# Reading a minibinder's interface with a Streptomyces SseB domain

Target, a Streptomyces SseB protein N-terminal domain-containing protein: MTAESGLSAEQAVRLRVHRSQFRTRLGEFRRRRVLVPYGENGAALTVETHGARWLLAFTDEAALARYARARAEAGRTWRYRAVWGAAVLDAGVSAVAEAGLPCGVLVDAGDGERGMVLPPVVGIVPEAVAVNGPEIGTGTRVVGVLDMDSGAEAG

Starting minibinder, 87 residues: SSDSFFSLFGGDSEEGSIDVDEDEMTEEERERLRERRRRERETGLTTEEVIFLEFLAVQLDLPPYDEMSDEQFREMLRKMGLAFLLQ

Predicted complex (target, then binder):
Amino acid sequence: MTAESGLSAEQAVRLRVHRSQFRTRLGEFRRRRVLVPYGENGAALTVETHGARWLLAFTDEAALARYARARAEAGRTWRYRAVWGAAVLDAGVSAVAEAGLPCGVLVDAGDGERGMVLPPVVGIVPEAVAVNGPEIGTGTRVVGVLDMDSGAEAG
Amino acid sequence: SSDSFFSLFGGDSEEGSIDVDEDEMTEEERERLRERRRRERETGLTTEEVIFLEFLAVQLDLPPYDEMSDEQFREMLRKMGLAFLLQ
């Protein structure tokens, strides 16, 4: 019995393709400048849902504008900081996670297929703040659709 | 005055801003906004939750979140490595 019991052959193929595309897009995200909107308190805007917080990052001003319109918050000035995507994941996530909830990143939120969800898991965020660290009480690794190559990094 | 938070990003960040103009909404954006407001009224979810679930469903090529069975939703979370959200 496989760890992925319950998946059809078609679903397994889609999962493999998704993992490959995700790795490429994650690398592209890390190597580019992105816009991180912030609120009146000077801290990056986050969304809190389902027991996690999510930093918002946008690939350009048009993407930020589309999000603002999706929130029905057009008609105001949106302030942001342009930073490297790697800094969002390596420093920004860690800073937000100090409040006690895991923190992921939403890239171009609400923008359909153009966007990306970066969950707070090993291979995406620093291990110290990932929800599924290399060992979870038993030494057993968690396997899933976003299971990145976990053999390389120790944070 | 975002200096405190963003100093953690390694120091060099550029500040910017945009003015978002409601008059530039496309018909598609207007229709999506109307549909989202309908879903908010029907489900009781916040705007942020609706946007998040829509986004996640698109990322996984799944039905709209409000048309998803409990099993489909749980499978979506597992596929994304988000099973921790099942609490």
């Amino acid at each position: 019995m496989t760890a992925e019991s319950g998946l059809s052959a078609e679903q397994a193929v889609r999962l493999r393709v998704h993992r490959s595309q995700f790795r490429t897009r994650l690398g592209e995200f890390r190597r580019r400048r992105v816009l991180v909107p912030y609120g009146e308190n000077g801290a990056a805007l986050t969304v809190e849902t389902h027991g996690a917080r999510w930093l918002l990052a946008f690939t350009d001003e048009a993407a930020l504008a589309r999000y603002a319109r999706a929130r029905a918050e057009a008609g105001r000035t949106w302030r942001y900081r342009a930073v490297w995507g790697a800094a969002v994941l390596d420093a920004g996530v860690s800073a937000v996670a100090e409040a006690g909830l895991p923190c992921g990143v939403l890239v171009d939120a609400g923008d359909g297929e153009r966007g990306m969800v970066l969950p707070p898991v090993v291979g995406i965020v620093p291990e110290a703040v990932a929800v599924n660290g290399p060992e979870i009480g038993t030494g057993t690794r968690v396997v899933g659709v976003l299971d990145m190559d976990s053999g390389a990094e120790a944070g | 005055s975002s200096d405190s938070f963003f100093s953690l990003f390694g120091g060099d960040s550029e500040e910017g801003s945009i003015d978002v103009d409601e008059d530039e909404m496309t018909e598609e954006e207007r229709e999506r906004l109307r549909e989202r407001r309908r879903r908010e009224r029907e489900t009781g979810l916040t705007t942020e939750e609706v946007i998040f679930l829509e986004f996640l469903a698109v990322q996984l090529d799944l039905p709209p979140y409000d048309e998803m069975s409990d099993e489909q939703f749980r499978e979506m979370l597992r596929k994304m490595g988000l099973a921790f959200l099942l609490q």

The binder's first helix lies against a greasy patch around target Val83 and Val88, and its strand pairs with the target strand running through Trp78, Tyr80 and Ala82. Its second helix passes target Arg69, while its third lies along target Trp54, Leu106 and the loop leading to Val117.

Every structure and outcome here is a computed prediction, with no laboratory measurement behind it. Each variant is built on, and compared with, the best design so far, called the incumbent. Residues belong to the binder unless marked as the target's.

## The connecting loops and third helix

Q: Loop residue Met25 rests against target Arg69, while Tyr65 and Ala83, also in loops, make no steady contact. Are M25R, Y65F and A83E predicted to favor binding?

A: Yes, the set is favorable, and this variant becomes the incumbent. Arg25 still touches target Arg69 and adds a hydrogen bond to its backbone; the other new residues stay unengaged. That bond may help despite the like charges, but no mutation is tested alone.

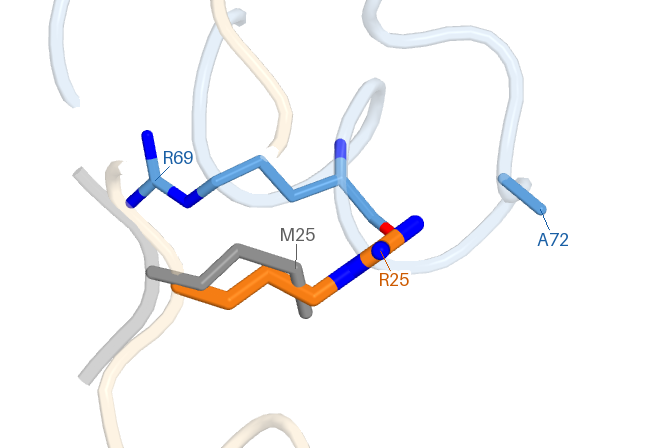
M25R beside target Arg69 and Ala72, with the old side chain gray, the new one orange and target residues blue. Only one of the repeated predictions is pictured each time, with dashes for its possible hydrogen bonds; the text goes by what most predictions agree on, which may be fewer bonds.

Q: Val58, in the third helix, touches target Gly112 and Glu113; Phe73, in the fourth, has no steady partner. With V58K and F73W, does the modelled hold change?

A: Not really, so the incumbent stays. Lys58 touches only target Gly112, forming no salt bridge with Glu113, and Trp73 finds no partner either.

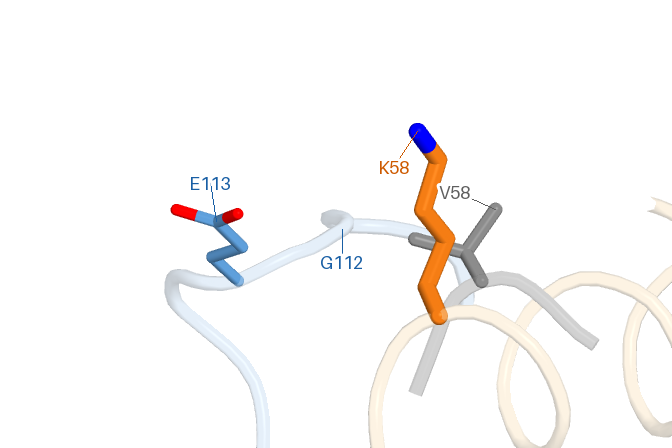
V58K with target Gly112 and Glu113.

Q: Loop residue Glu22 touches target Ala74. In the third helix, Glu49 grazes target Thr49, and Phe55 nestles among target Leu106, Asp108 to Gly110, and Gly115 to Val117. Do E22R, E49R and F55Y do anything to predicted binding?

A: Yes, they weaken it greatly and are dropped. Arg22 keeps its contact, Arg49 meets target His50, and Tyr55 keeps most neighbors while hydrogen-bonding to the backbone of target Val107. Ile51 and Leu53 lose contacts, suggesting a disturbed helix, but the cause cannot be assigned to one mutation.

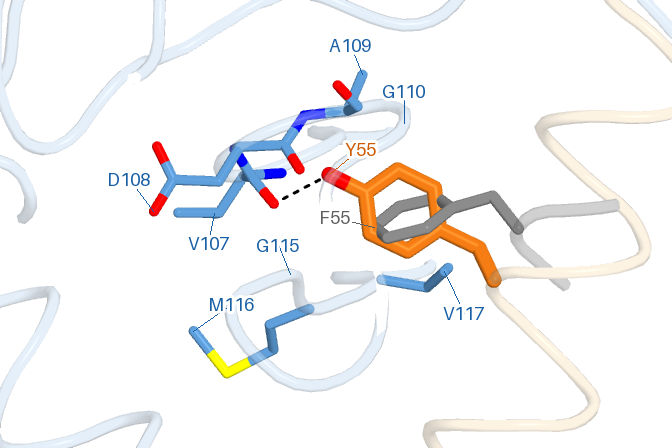
F55Y among target Val107 to Gly110 and Gly115 to Val117.

## The first helix and its neighbors

Q: Leu8, in the first helix, only skims target Ala91 and Ala95, and strand residue Asp19 hydrogen-bonds to target Thr77. Are L8W and D19L tolerated without loss of predicted affinity?

A: No, computed affinity falls, and the incumbent stands. Trp8 settles against both alanines, but Leu19 cannot make the side-chain hydrogen bond and leans on target Arg76. Ser2 and Phe6 also lose contacts. The missing bond or the tryptophan's bulk could be responsible.

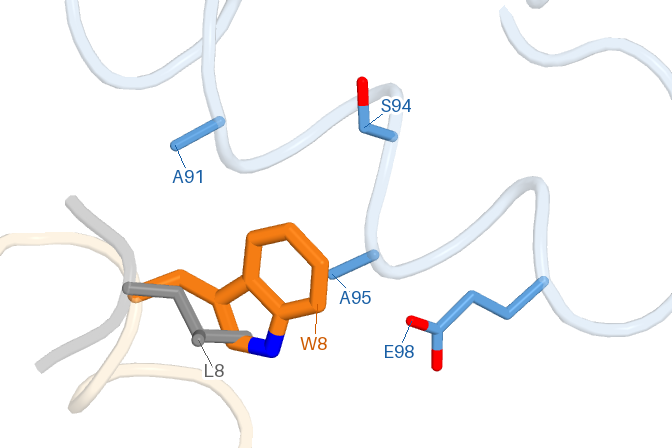
L8W near target Ala91, Ser94, Ala95 and Glu98.

Q: Phe5 covers target Ala43, Ala44 and Ala95. Leu53, in the third helix, meets target His50, and tail residue Phe84 meets target Ala52, Pro102 and Val131. Would F5L, L53V and F84L be worth keeping for predicted binding?

A: No, it declines, so they are discarded. Leu5 touches target Ala44 and Leu55, Val53 has no steady contact, and Leu84 moves to target Phe22. All are smaller side chains, so the cost may be lost hydrophobic coverage.

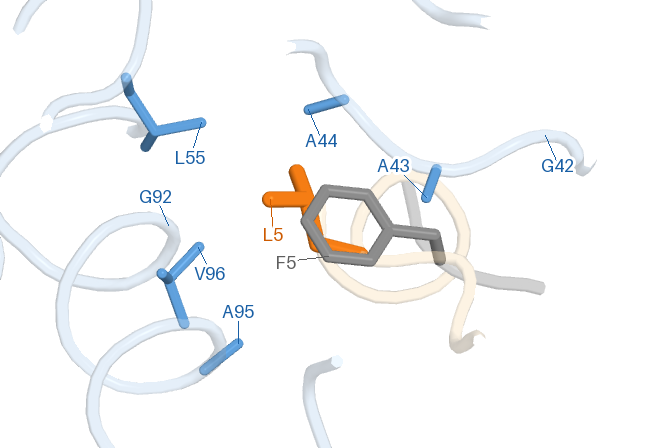
F5L among target Gly42 to Ala44, Leu55, Gly92, Ala95 and Val96.

Q: Phe9, in the first helix, sits on target Val83, Ala87, Val88 and Gly92. Is F9L a favorable change in the prediction?

A: It is neutral and is not adopted. Leu9 covers nearly the same patch, trading target Gly92 for Ala91, so an aromatic ring seems optional. Ser2 loses the same contacts as in the previous variant, suggesting that they matter little.

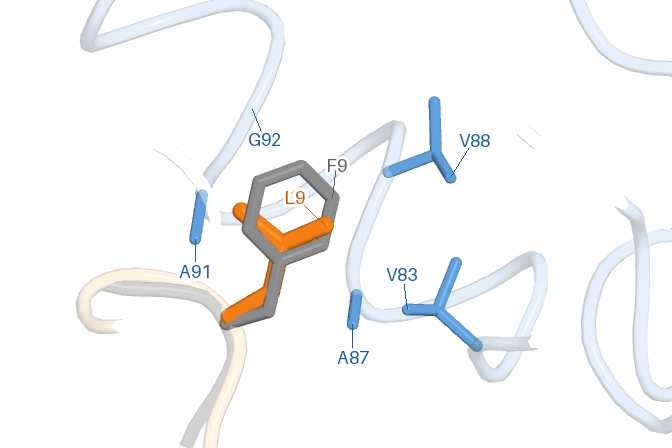
F9L with target Val83, Ala87, Val88, Ala91 and Gly92.

## Around the target's glycine-rich loop

Q: Phe55 still lies between target Leu106 and Val117, against the loop joining them. If we swap in F55Q alone, does the modelled hold differ?

A: Yes, the binder is predicted to hold on better, giving a new incumbent. Gln55 hydrogen-bonds to the backbone of target Val107, Gly110 and Met116 while touching Gly115 and Val117. Arg32 also gains a salt bridge with target Asp111.

The pocket apparently offers backbone groups that need polar partners. Glutamine's flexible amide can both donate and accept hydrogen bonds, whereas phenylalanine offers no such group and tyrosine only a hydroxyl on a rigid ring.

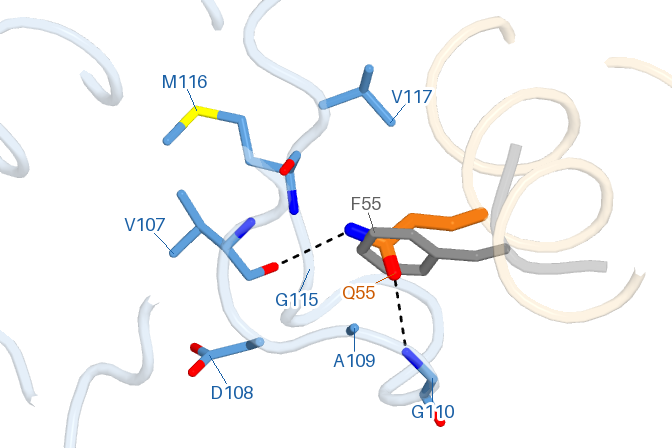
F55Q among target Val107 to Gly110 and Gly115 to Val117.

Q: Leu60, ending the third helix, brushes target Val145. Does L60F do anything to computed binding?

A: Not really, and the incumbent remains. Phe60 only grazes target His18, so the larger ring seems to find nothing to fill. Gln55 loses its bond to target Met116 without evident cost.

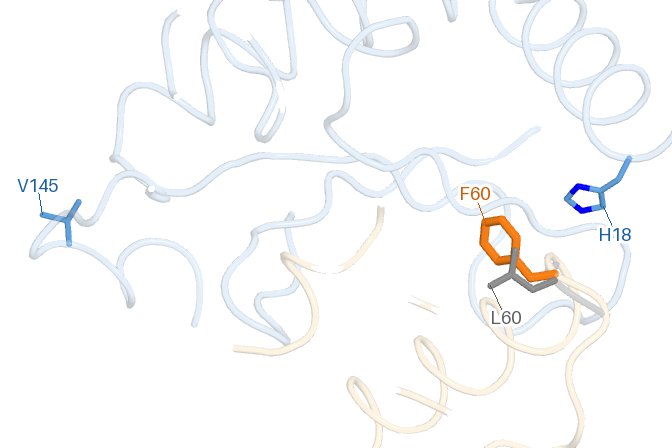
L60F near target His18 and Val145.

## The binder's ends and fourth helix

Q: Phe5 lies on target Ala43, Ala44 and Ala95. In the fourth helix, Phe73 is unengaged and Lys79 skims target Gly144. Are F5M, F73L and K79R tolerated without loss of predicted affinity?

A: Yes, with affinity essentially unchanged, so they are not carried forward. Met5 reaches target Ala44, Leu55, Gly92, Ala95 and Val96, while Leu73 and Arg79 make no steady contact. A flexible hydrophobic chain can apparently stand in for the ring.

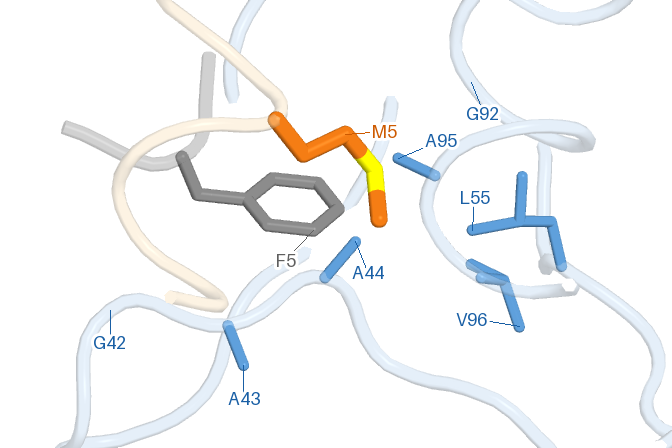
F5M among target Gly42 to Ala44, Leu55, Gly92, Ala95 and Val96.

Q: Tail residue Leu85 touches target His50. Would L85F be worth keeping for predicted binding?

A: Not especially; it barely changes, and leucine stays. Phe85 adds target Gly51, Ala52, Pro102 and Val131 to its neighbors. The contacts do not explain why this wider reach brings no gain.

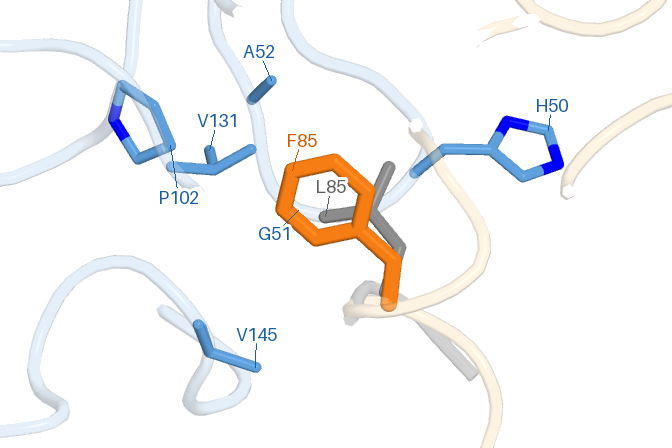
L85F with target His50 to Ala52, Pro102, Val131 and Val145.

Q: Asp70, in the fourth helix, has no steady target contact. Is the charge reversal D70R predicted to be favorable?

A: It is neither favorable nor harmful, leaving the incumbent in place. Arg70 is equally unengaged, probably too distant for its charge to matter.

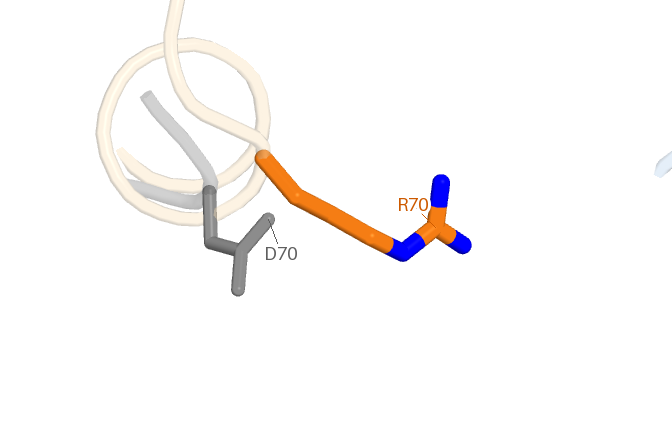
D70R, with no target residue near enough to draw.

Q: Glu48, in the third helix, touches target Val47 and forms a salt bridge with target Arg71. Met80, in the fourth, brushes target Leu146. With E48V and M80E, does the modelled hold change?

A: Yes, it improves, and this variant becomes the incumbent. Val48 gives up the salt bridge but rests against target Val47, Thr49 and Arg71. Glu80 pairs backbone to backbone with target Val143 and hydrogen-bonds to the backbone of Val145. Gln59 and Asp61 gain contacts too. Snugger nonpolar contact, the new anchoring of the target's tail, or both may be responsible.

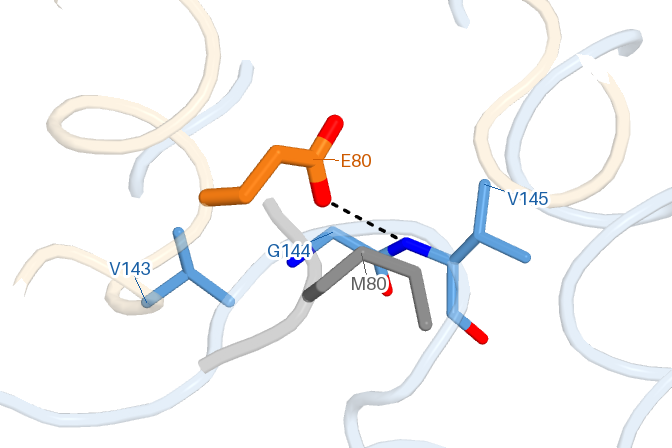
M80E beside target Val143 to Val145, with the earlier binder overlaid on the variant's pose.

## The strand's flanks and the Trp54 patch

Q: Loop residue Asp12 makes a salt bridge and a backbone hydrogen bond with target Arg33, and also bonds to target Trp84. Does D12N do anything to predicted binding?

A: Not really, so aspartate stays. Asn12 keeps only the backbone bond. The lost side-chain interactions may be worth little because water competes for them.

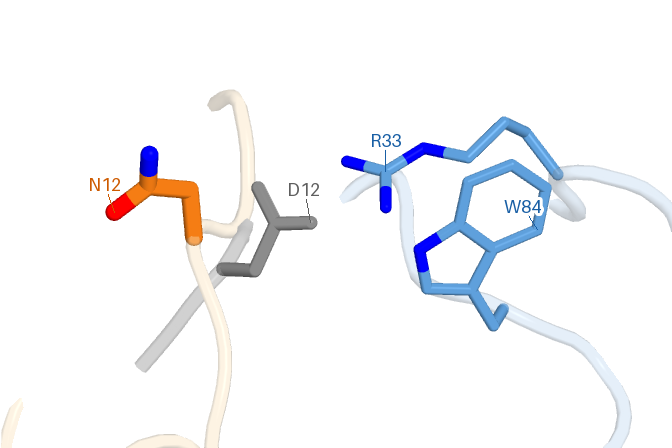
D12N with target Arg33 and Trp84.

Q: Loop residue Glu24 grazes target Arg69, and Glu49 grazes target Thr49. Phe52, in the third helix, sits among target Thr49, His50, Trp54 and Leu106. Are E24R, E49R and F52Y tolerated without loss of predicted affinity?

A: No, the computed loss is large, and they are rejected. The binder cannot be placed reliably, so no new contacts can be read. A hydroxyl may suit this largely hydrophobic pocket poorly, or the added positive charge may clash with an arginine-rich target. E49R appears in both large declines, making it suspect, though it is never tested alone.

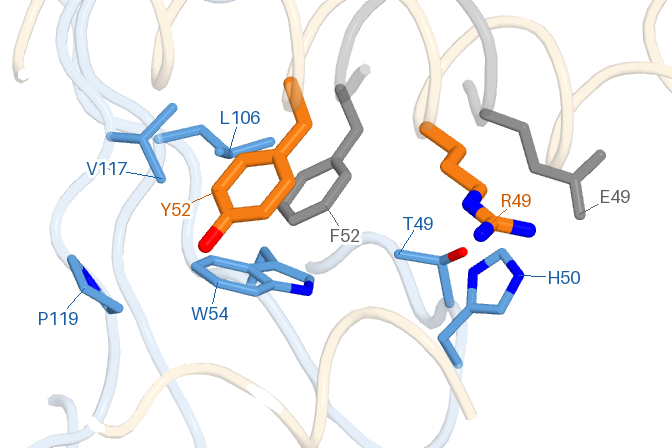
F52Y and E49R with target Thr49, His50, Trp54, Leu106, Val117 and Pro119.

Q: Strand residue Glu14 pairs its backbone with target Ala82, and Lys79 skims target Val143. Would E14F and K79E be worth keeping for predicted binding?

A: Not especially; it hardly moves, and the incumbent stays. Phe14 keeps the pairing and lies against target Arg33 and Ala82, while Glu79 remains marginal. The backbone probably does the work at position 14.

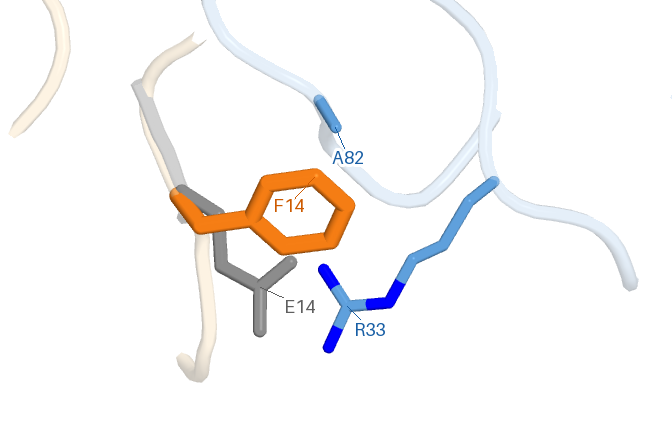
E14F with target Arg33 and Ala82.

## The whole interface

The best design carries M25R, E48V, F55Q, Y65F, M80E and A83E. It is predicted to bind far better than the start, with a confidently modelled interface.

Its sequence: SSDSFFSLFGGDSEEGSIDVDEDERTEEERERLRERRRRERETGLTTVEVIFLEQLAVQLDLPPFDEMSDEQFREMLRKEGLEFLLQ

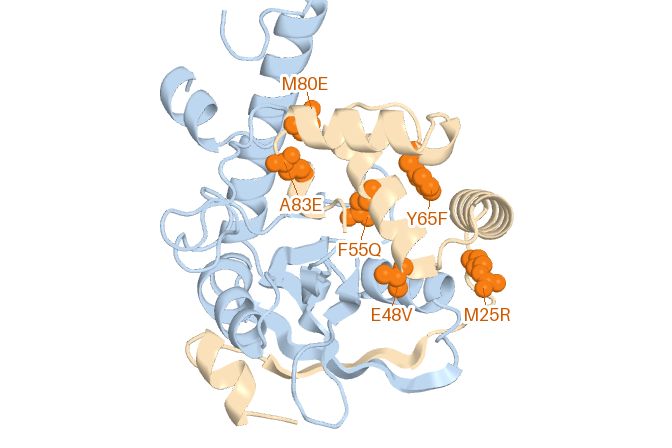
The final complex, with the target pale blue, the binder pale orange and side chains differing from the start as orange spheres.

The predictions favor hydrophobic side chains at binder positions 5, 6 and 9, with methionine tolerated at 5 and leucine at 9. The strand from 14 to 20 supplies backbone pairing, supported by Asp3 and Glu15 bridging to target Arg81 and Asp19 bonding to target Thr77.

In the third helix, they favor phenylalanine at 52 against target Trp54 and Leu106, and glutamine at 55 to satisfy the target loop's backbone, the only gain traced to a single mutation. Valine at 48 with glutamate at 80 is favored as a pair, and arginine at 25 as part of its set.

Extra bulk at 60 or 85 and charge reversal at 70 bring no predicted gain. The combinations to avoid are those containing Arg49 with tyrosine at 52 or 55, Trp8 with Leu19, and smaller side chains at 5, 53 and 84 together.